# A nanobody against a Methylobacterium PC4 family protein

A methionine, with its flexible, nonpolar side chain, sat in a long target loop between a glycine-rich stretch and a pair of basic residues. That loop and the strands nearby formed the site we will look at. The target was a transcriptional coactivator p15/PC4 family protein from an unclassified Methylobacterium, and the binder was a nanobody of 122 residues.

Target sequence: MSAPTLIATVPKNNTEEIRVSLTTFNGFDLVDIRTFARLIGAGGEPMPTKRGICLGRDRLPDLIQALIQAQEGGASC

Starting nanobody: QWQLVESGGGLVQAGGSLRLSCTASGFIFSEALLGWYRQTAGNEREWVAFINYLGQTQYADSVKGRFTISRDNAKNTVYLQMNSLKPEDTAVYYCAALAGPGPGSIEPKNYWGQGTPVTVSS

In silico complex, binder last:
């Protein structure tokens, strides 16, 4: 498995951020969308949590469409 | 309900070792981000070490190579093994956790222990 490529960081709150990363595993192109966290007052880097999803890049258009529908059809989160 | 309880602190000679333990209850320990902080009189708490759900760790530069954080999810316990102790390691040591969010919440919660004092004499 090659090292993940960080694509974007989305702020979440004072202790958490969402990271979108690309990686390759056994020849499959994957996207990881995951919460990274740090303890309050920490000087270290945010660390990955168990809260996240990993999917093949071939499924990404369907996810994007679902997210657009959520943005258009729902109240703010 | 939610508790973090430290133990293992005490008085030790410079160059010695101590192992701190912190036992947790009231949250899903196996998913929590865990850490140790320390505080000397008149100063802010300083970060010492973190460990995540995968067992990946980070350390403050001042303790790298001397301190080791570990977790035992079966016992709901996080440890700090402190070797090659120096007088400047004298502090109250606090266990900390970031856990959650729980059902019905989008925000994680920070938990702190009460602290265990460590004194390193020259």
């Amino acid at each position: 498995m090659s090292a993940p490529t960080l694509i974007a960081t989305v702020p979440k709150n004072n202790t958490e951020e969402i990271r979108v990363s690309l990686t390759t595993f056994n020849g499959f192109d994957l996207v990881d969308i995951r919460t990274f966290a740090r303890l309050i007052g920490a000087g270290g880097e945010p660390m990955p949590t168990k809260r996240g999803i990993c999917l093949g890049r071939d499924r990404l258009p369907d996810l994007i469409q679902a997210l657009i529908q959520a943005q258009e059809g729902g109240a703010s989160c | 309900q939610w508790q973090l309880v430290e133990s293992g602190g005490g008085l030790v000679q410079a160059g010695g070792s101590l192992r701190l333990s912190c036992t947790a209850s009231g949250f899903i320990f196996s998913e929590a981000l865990l850490g140790w902080y320390r505080q000397t009189a008149g100063n802010e708490r300083e970060w010492v070490a973190f460990i995540n759900y995968l067992g990946q760790t980070q350390y403050a530069d001042s303790v790298k190579g001397r301190f080791t954080i570990s977790r035992d999810n079966a016992k709901n316990t996080v440890y700090l093994q402190m070797n090659s102790l120096k007088p400047e390691d004298t502090a109250v040591y606090y266990c900390a956790a970031l856990a959650g969010p729980g059902p019905g919440s989008i925000e994680p919660k920070n938990y702190w222990g009460q602290g265990t004092p460590v004194t390193v004499s020259s």

Every structure and binding outcome here was a computational estimate, and none was measured. Numbering ran sequentially along each chain, with no antibody scheme applied. Each substitution was made on the best design so far, which I will call the working design.

## The CDR1 and CDR2 face

We begin with p.Asn52Asp, in CDR2. The binder's Asn52 lay against that methionine, target Met47, and hydrogen-bonded to the backbone of Pro48. Once the substitution was made, the binder was predicted to grip more loosely than the working design. No reliable pose emerged. A proline backbone offers a carbonyl but no NH, so the bond probably needed a donor, which asparagine has and charged aspartate lacks.

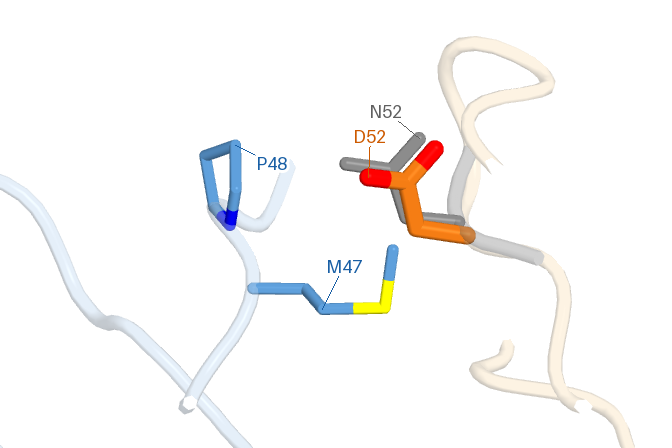
Binder p.Asn52Asp with target Met47 and Pro48, showing the old side chain in gray, the new one in orange and target residues in blue. Each close-up shows one of several predicted models, with close polar atoms joined by dashes; the text counts only contacts that most of the models share.

The next design carried p.Leu33Tyr, in CDR1, where the leucine rested on target Ala37, Arg38 and Leu39. After this change, the binder was expected to hold on more loosely than the working design. The complex could not be modelled with confidence, though a plausible reading was that a large, rigid ring crowded this stretch of the target.

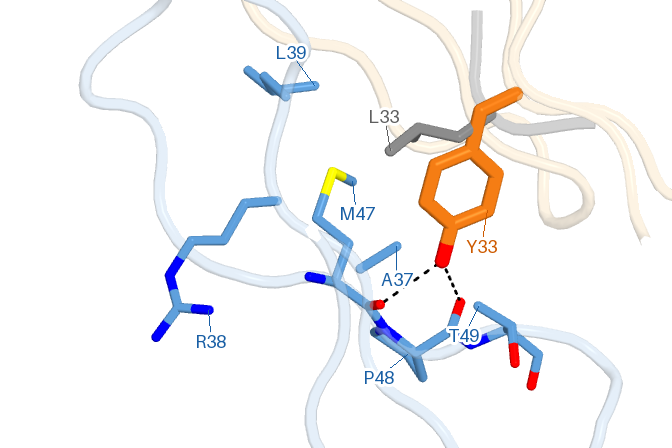
Binder p.Leu33Tyr with target Ala37, Arg38, Leu39, Met47, Pro48 and Thr49.

One position along, p.Leu34Tyr replaced a leucine that only grazed target Leu39. If this substitution went ahead, the prediction said, the working design would be the better binder. There was no dependable pose, and so faint a contact explained little. This position usually points into a nanobody's core, so tyrosine may have disturbed the packing beneath CDR1.

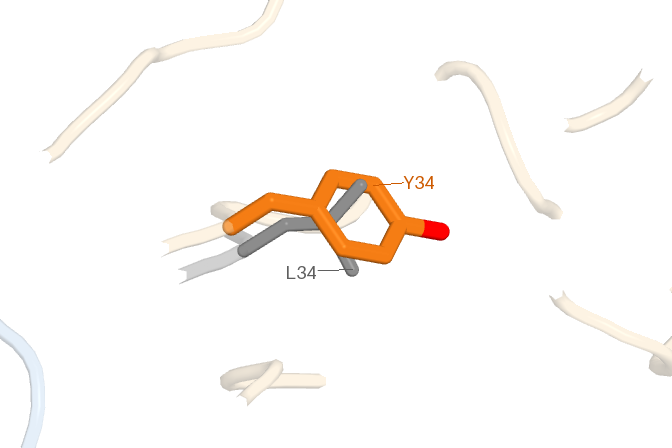
Binder p.Leu34Tyr, with no target residue near enough to draw.

Back in CDR2, p.Asn52Phe put an aromatic ring in place of the amide that met target Met47 and the Pro48 backbone. In the modelling, this variant behaved as a severely compromised binder beside the working design, and its placement was uncertain. Phenylalanine can pair well with methionine, but here it presumably brought too much bulk while also removing the hydrogen bond.

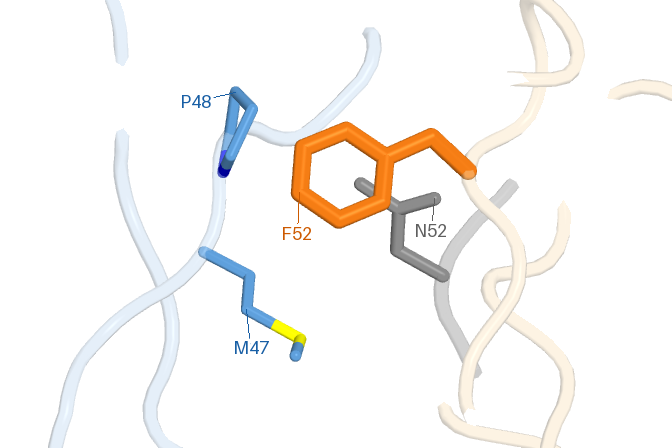
Binder p.Asn52Phe beside target Met47 and Pro48.

With p.Leu33Gly, the side chain lying across target Ala37, Arg38 and Leu39 was removed altogether. Swapping in glycine left a predicted binder about as good as the working design, which was retained. Gly33 made no lasting contact. Binder Gln56 gained contact with target Met47, while binder Phe50, Leu98 and Gly100 lost their links to target Ala42, Thr15 and Arg51, respectively. Position 33 apparently tolerated an empty space better than a tyrosine ring.

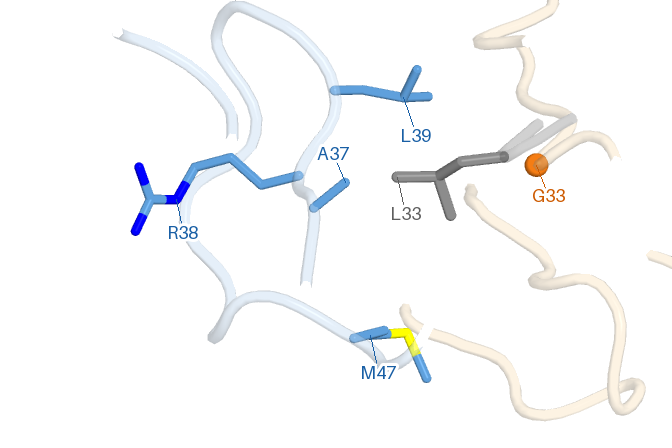
Binder p.Leu33Gly with target Ala37, Arg38, Leu39 and Met47.

## Around target Met47 and Lys50

The substitution p.Thr57Val exchanged a hydroxyl for a methyl on a CDR2 residue that just brushed target Met47. Its computed binding outlook was likely neutral, and the working design stood. Valine brushed Met47 just as lightly, and elsewhere binder Glu107 came near the similarly charged target Glu16. Keeping the same shape at a marginal contact probably gave the target little to distinguish.

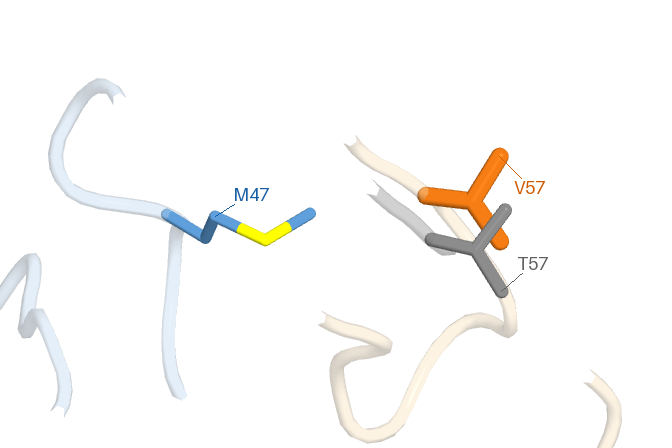
Binder p.Thr57Val near target Met47.

In CDR1, p.Glu31Asp shortened an acidic side chain that leaned on target Lys50. With the substitution made, the binder was predicted to grip about as tightly as the working design, so glutamate stayed. Asp31 formed a salt bridge with Lys50, but the backbone of binder Gly100 lost its hydrogen bond to target Arg51. The gain and the loss may have cancelled.

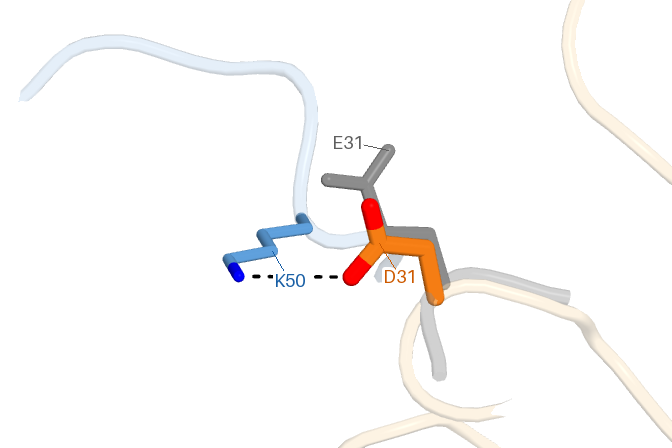
Binder p.Glu31Asp beside target Lys50.

Then p.Asn52Val placed a small, branched hydrocarbon where asparagine had touched target Met47 and bonded to the Pro48 backbone. Afterward, the modelled binder held on more loosely than the working design. No trustworthy pose was available, but valine's side chain cannot hydrogen-bond, which suggested that modest size alone did not satisfy this position.

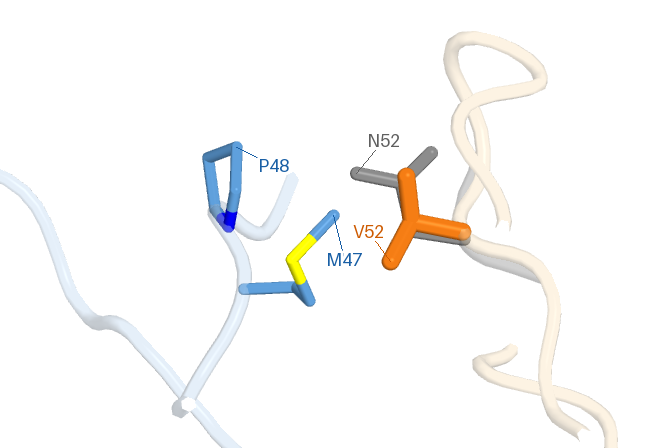
Binder p.Asn52Val with target Met47 and Pro48.

Farther along CDR2, p.Gln58Asn shortened an amide side chain that lay against target Gly44, Glu45 and Met47 and hydrogen-bonded to the Glu45 backbone. If it went ahead, the working design was predicted to be outperformed, and so this variant became the new working design. Asn58 kept the backbone bond and gave up the packing. Binder Trp47 also lost contact with target Gly44, as did binder Leu98 with target Thr15. The contacts did not explain the gain, although a shorter side chain may have paid less in flexibility to make the same bond.

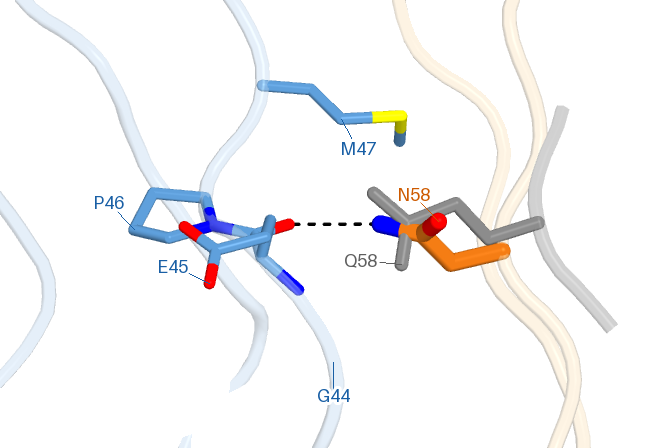
Binder p.Gln58Asn with target Gly44, Glu45, Pro46 and Met47.

## Across the CDR loops

On that background, p.Leu34Asp introduced a charge where leucine had made only glancing contact with target Leu39. The variant behaved, computationally, as a badly compromised binder relative to the working design, with no settled pose. If this side chain did face inward, burying a carboxylate would have been costly. Both aspartate and tyrosine therefore pointed toward a structural role for Leu34.

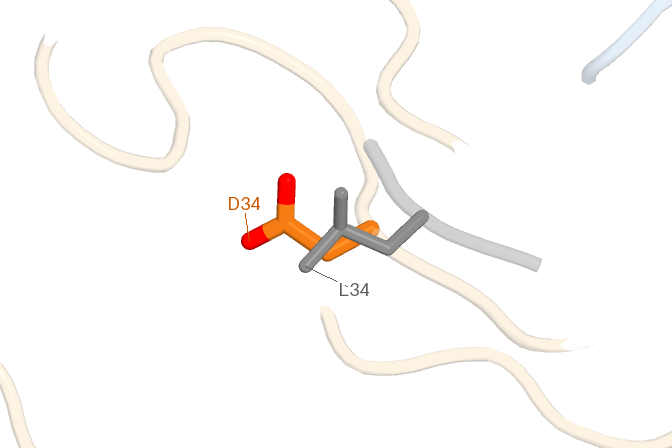
Binder p.Leu34Asp, with no target residue within drawing distance.

The design with p.Asn52Tyr offered a ring and a hydroxyl in place of the asparagine that engaged target Met47 and the Pro48 backbone. Swapping it in left a far weaker predicted binder than the working design, and its contacts could not be assigned reliably. Tyrosine can donate a hydrogen bond, but its donor probably sat too far out. Both aromatic residues had now suffered large losses here, consistent with limited room.

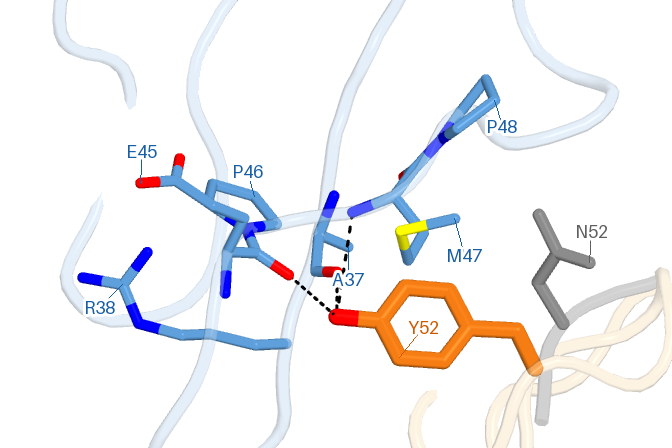
Binder p.Asn52Tyr with target Ala37, Arg38, Glu45, Pro46, Met47 and Pro48.

Over in CDR3, p.Ile106Pro changed a residue with no persistent target contact. The predicted outlook against the working design was likely neutral, and the substitution was not kept. Proline did not engage the target either, and the loop seemed to accept its backbone restraint without benefit or penalty.

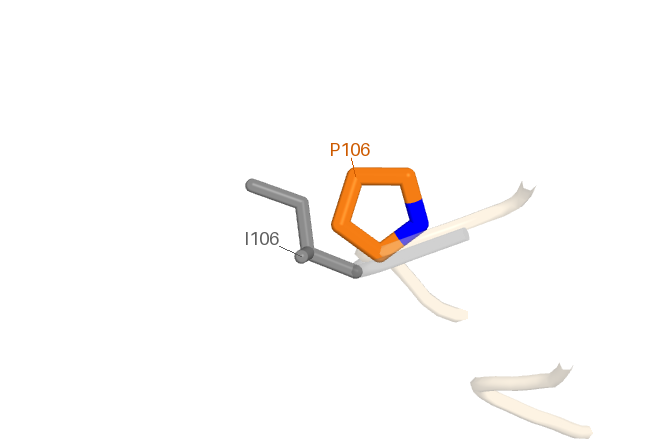
Binder p.Ile106Pro, with no target residue close enough to appear.

Next, p.Tyr53Phe removed the hydroxyl from a CDR2 tyrosine that lay along target Pro48, Thr49 and Lys50 and hydrogen-bonded to the Thr49 backbone. Once that was done, the binder was expected to grip about as tightly as the working design, which kept its tyrosine. Phe53 covered the same residues without the hydrogen bond, implying that the hydroxyl added little on balance.

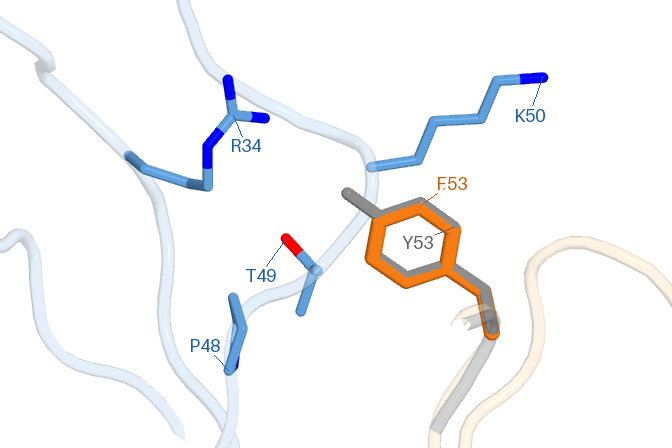
Binder p.Tyr53Phe with target Arg34, Pro48, Thr49 and Lys50.

Nearby, p.Gln56Asp put a short acid in place of a glutamine that rested on target Pro48 in the working design. After the substitution, the binder was computed to hold on about as tightly as before, and glutamine remained. Asp56 only skimmed target Met47 and Pro48, so the original packing was probably a minor contribution.

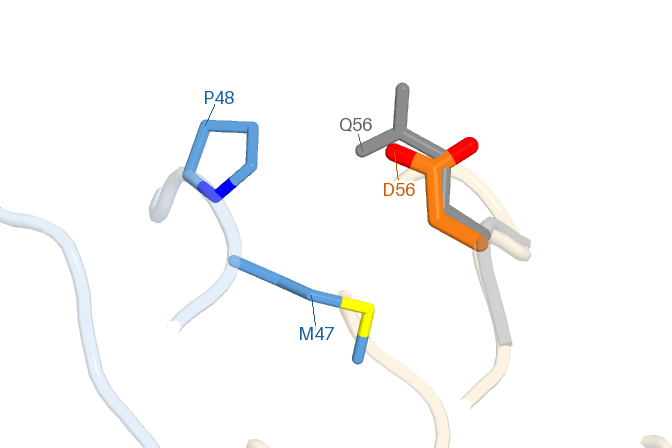
Binder p.Gln56Asp near target Met47 and Pro48.

## The target's charged patch and long loop

In CDR3, p.Gly100Tyr added a large side chain to a residue whose backbone hydrogen-bonded to target Arg51. With this substitution going ahead, the working design was outperformed in the prediction, and Tyr100 was carried forward alongside Asn58. The tyrosine lay against Arg51 and hydrogen-bonded to target Lys12 and Glu16. Binder Leu98 regained target Thr15, while binder Pro101 lost its contact with Arg51. Tyrosine likely suited this charged patch because it offered a flat surface to the arginine and a polar tip to the residues beyond.

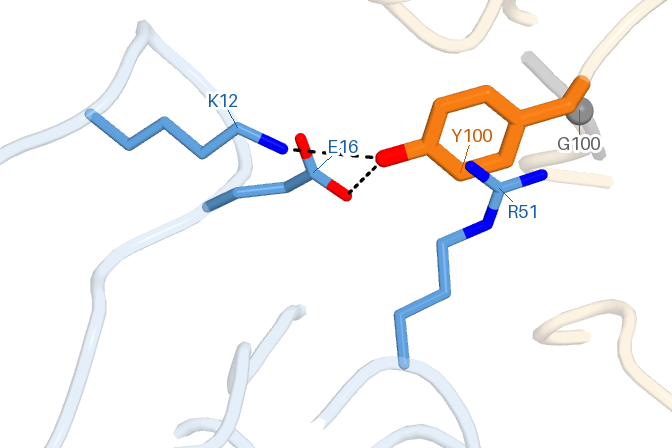
Binder p.Gly100Tyr with target Lys12, Glu16 and Arg51.

The design with p.Tyr53Asn put a small amide where tyrosine had spanned target Pro48, Thr49 and Lys50 and bonded to the Thr49 backbone. This variant was modelled as a severely compromised binder compared with the working design, and no convincing pose was found. Set beside the tolerated phenylalanine, it suggested that the ring's broad packing surface mattered, and that a small polar group could not stand in for it.

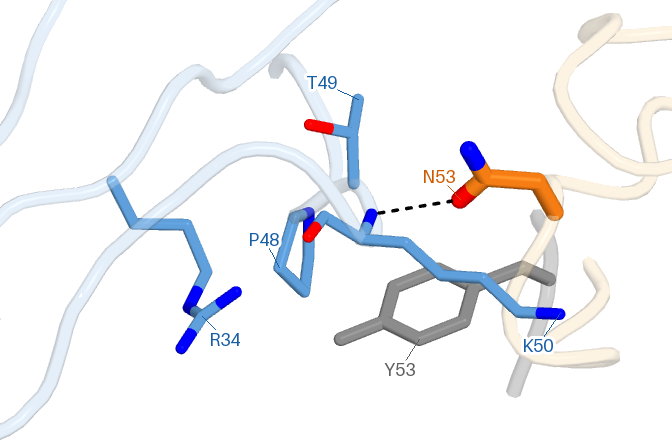
Binder p.Tyr53Asn with target Arg34, Pro48, Thr49 and Lys50.

With p.Ile106Thr, a smaller, polar residue replaced a CDR3 isoleucine that by now grazed target Lys12. Swapping in threonine left a binder predicted to be about as good as the working design, so isoleucine stayed. Threonine made the same faint contact. As with proline, the position seemed too peripheral to matter much.

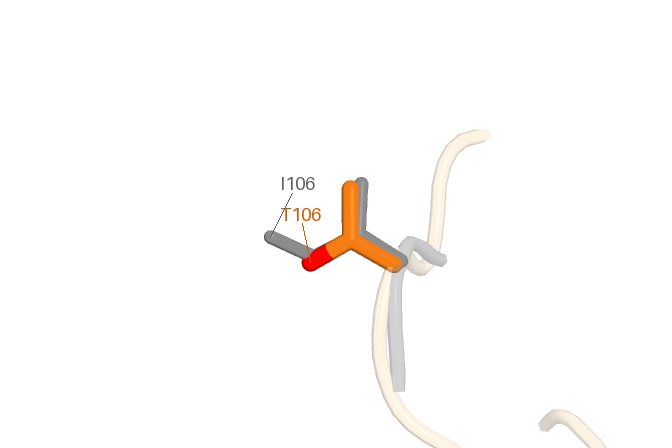
Binder p.Ile106Thr, with no target residue near enough to show.

At the start of CDR2, p.Phe50Glu put an acid in place of a ring that touched target Arg38, Leu39, Ala42 and Met47. Its computed binding outlook against the working design was likely positive, and it was adopted. Glu50 lost Ala42 but still lay against Arg38, Leu39 and Met47, and it added a hydrogen bond to the Leu39 backbone. The binder's framework Trp47 also gained contact with target Leu39 and Gly41. Glutamate's hydrocarbon stem probably preserved the packing while its carboxylate accepted a bond from a backbone NH.

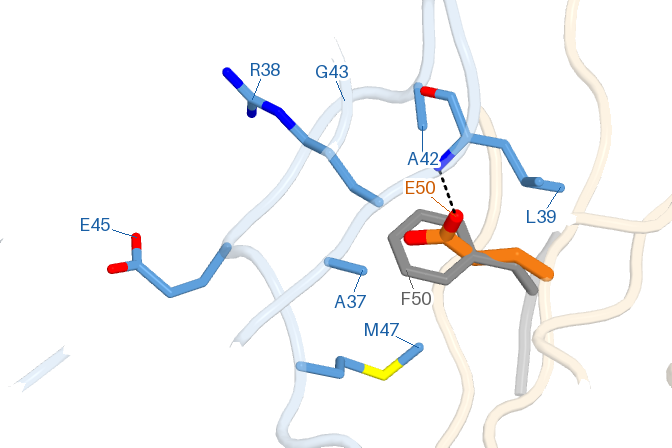
Binder p.Phe50Glu with target Ala37, Arg38, Leu39, Ala42, Gly43, Glu45 and Met47.

## The whole interface

The best design overall was p.Phe50Glu/p.Gln58Asn/p.Gly100Tyr. It was predicted to bind far better than the starting nanobody, although its interface was modelled with only moderate confidence.

Final nanobody: QWQLVESGGGLVQAGGSLRLSCTASGFIFSEALLGWYRQTAGNEREWVAEINYLGQTNYADSVKGRFTISRDNAKNTVYLQMNSLKPEDTAVYYCAALAYPGPGSIEPKNYWGQGTPVTVSS

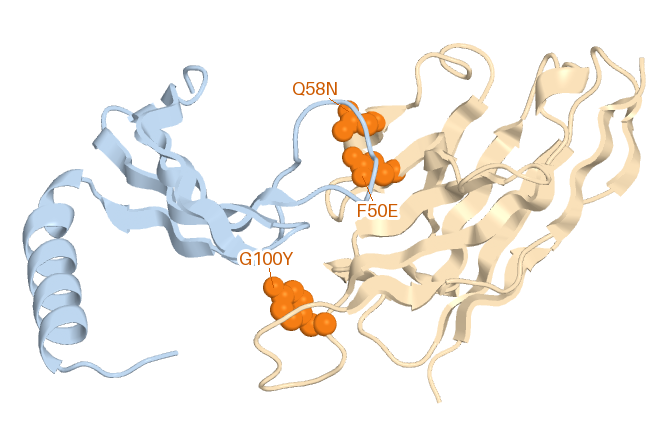
The whole final complex, with the target in pale blue, the binder in pale orange and the side chains of p.Phe50Glu/p.Gln58Asn/p.Gly100Tyr as orange spheres.

So what did this target want from a binder? The predictions favored polar side chains of suitable length bonding to the backbone of its long loop: binder Glu50 to target Leu39, Asn58 to Glu45, and Asn52 to Pro48. They also favored an aromatic ring at binder position 53, either tyrosine or phenylalanine, along target Pro48 to Lys50, and a tyrosine at position 100 reaching target Lys12, Glu16 and Arg51. The binder's framework Tyr37 and Trp47 cradled target Leu39 to Gly43, though neither was varied.

There was more freedom at binder positions 31, 56, 57 and 106, at least for the substitutions tried. The predictions argued against a bulky ring at position 33, a ring or an acid in place of Leu34, and a small amide at 53. Most consistently, they favored keeping the binder's Asn52, compact and able to donate a hydrogen bond, beside the target's methionine.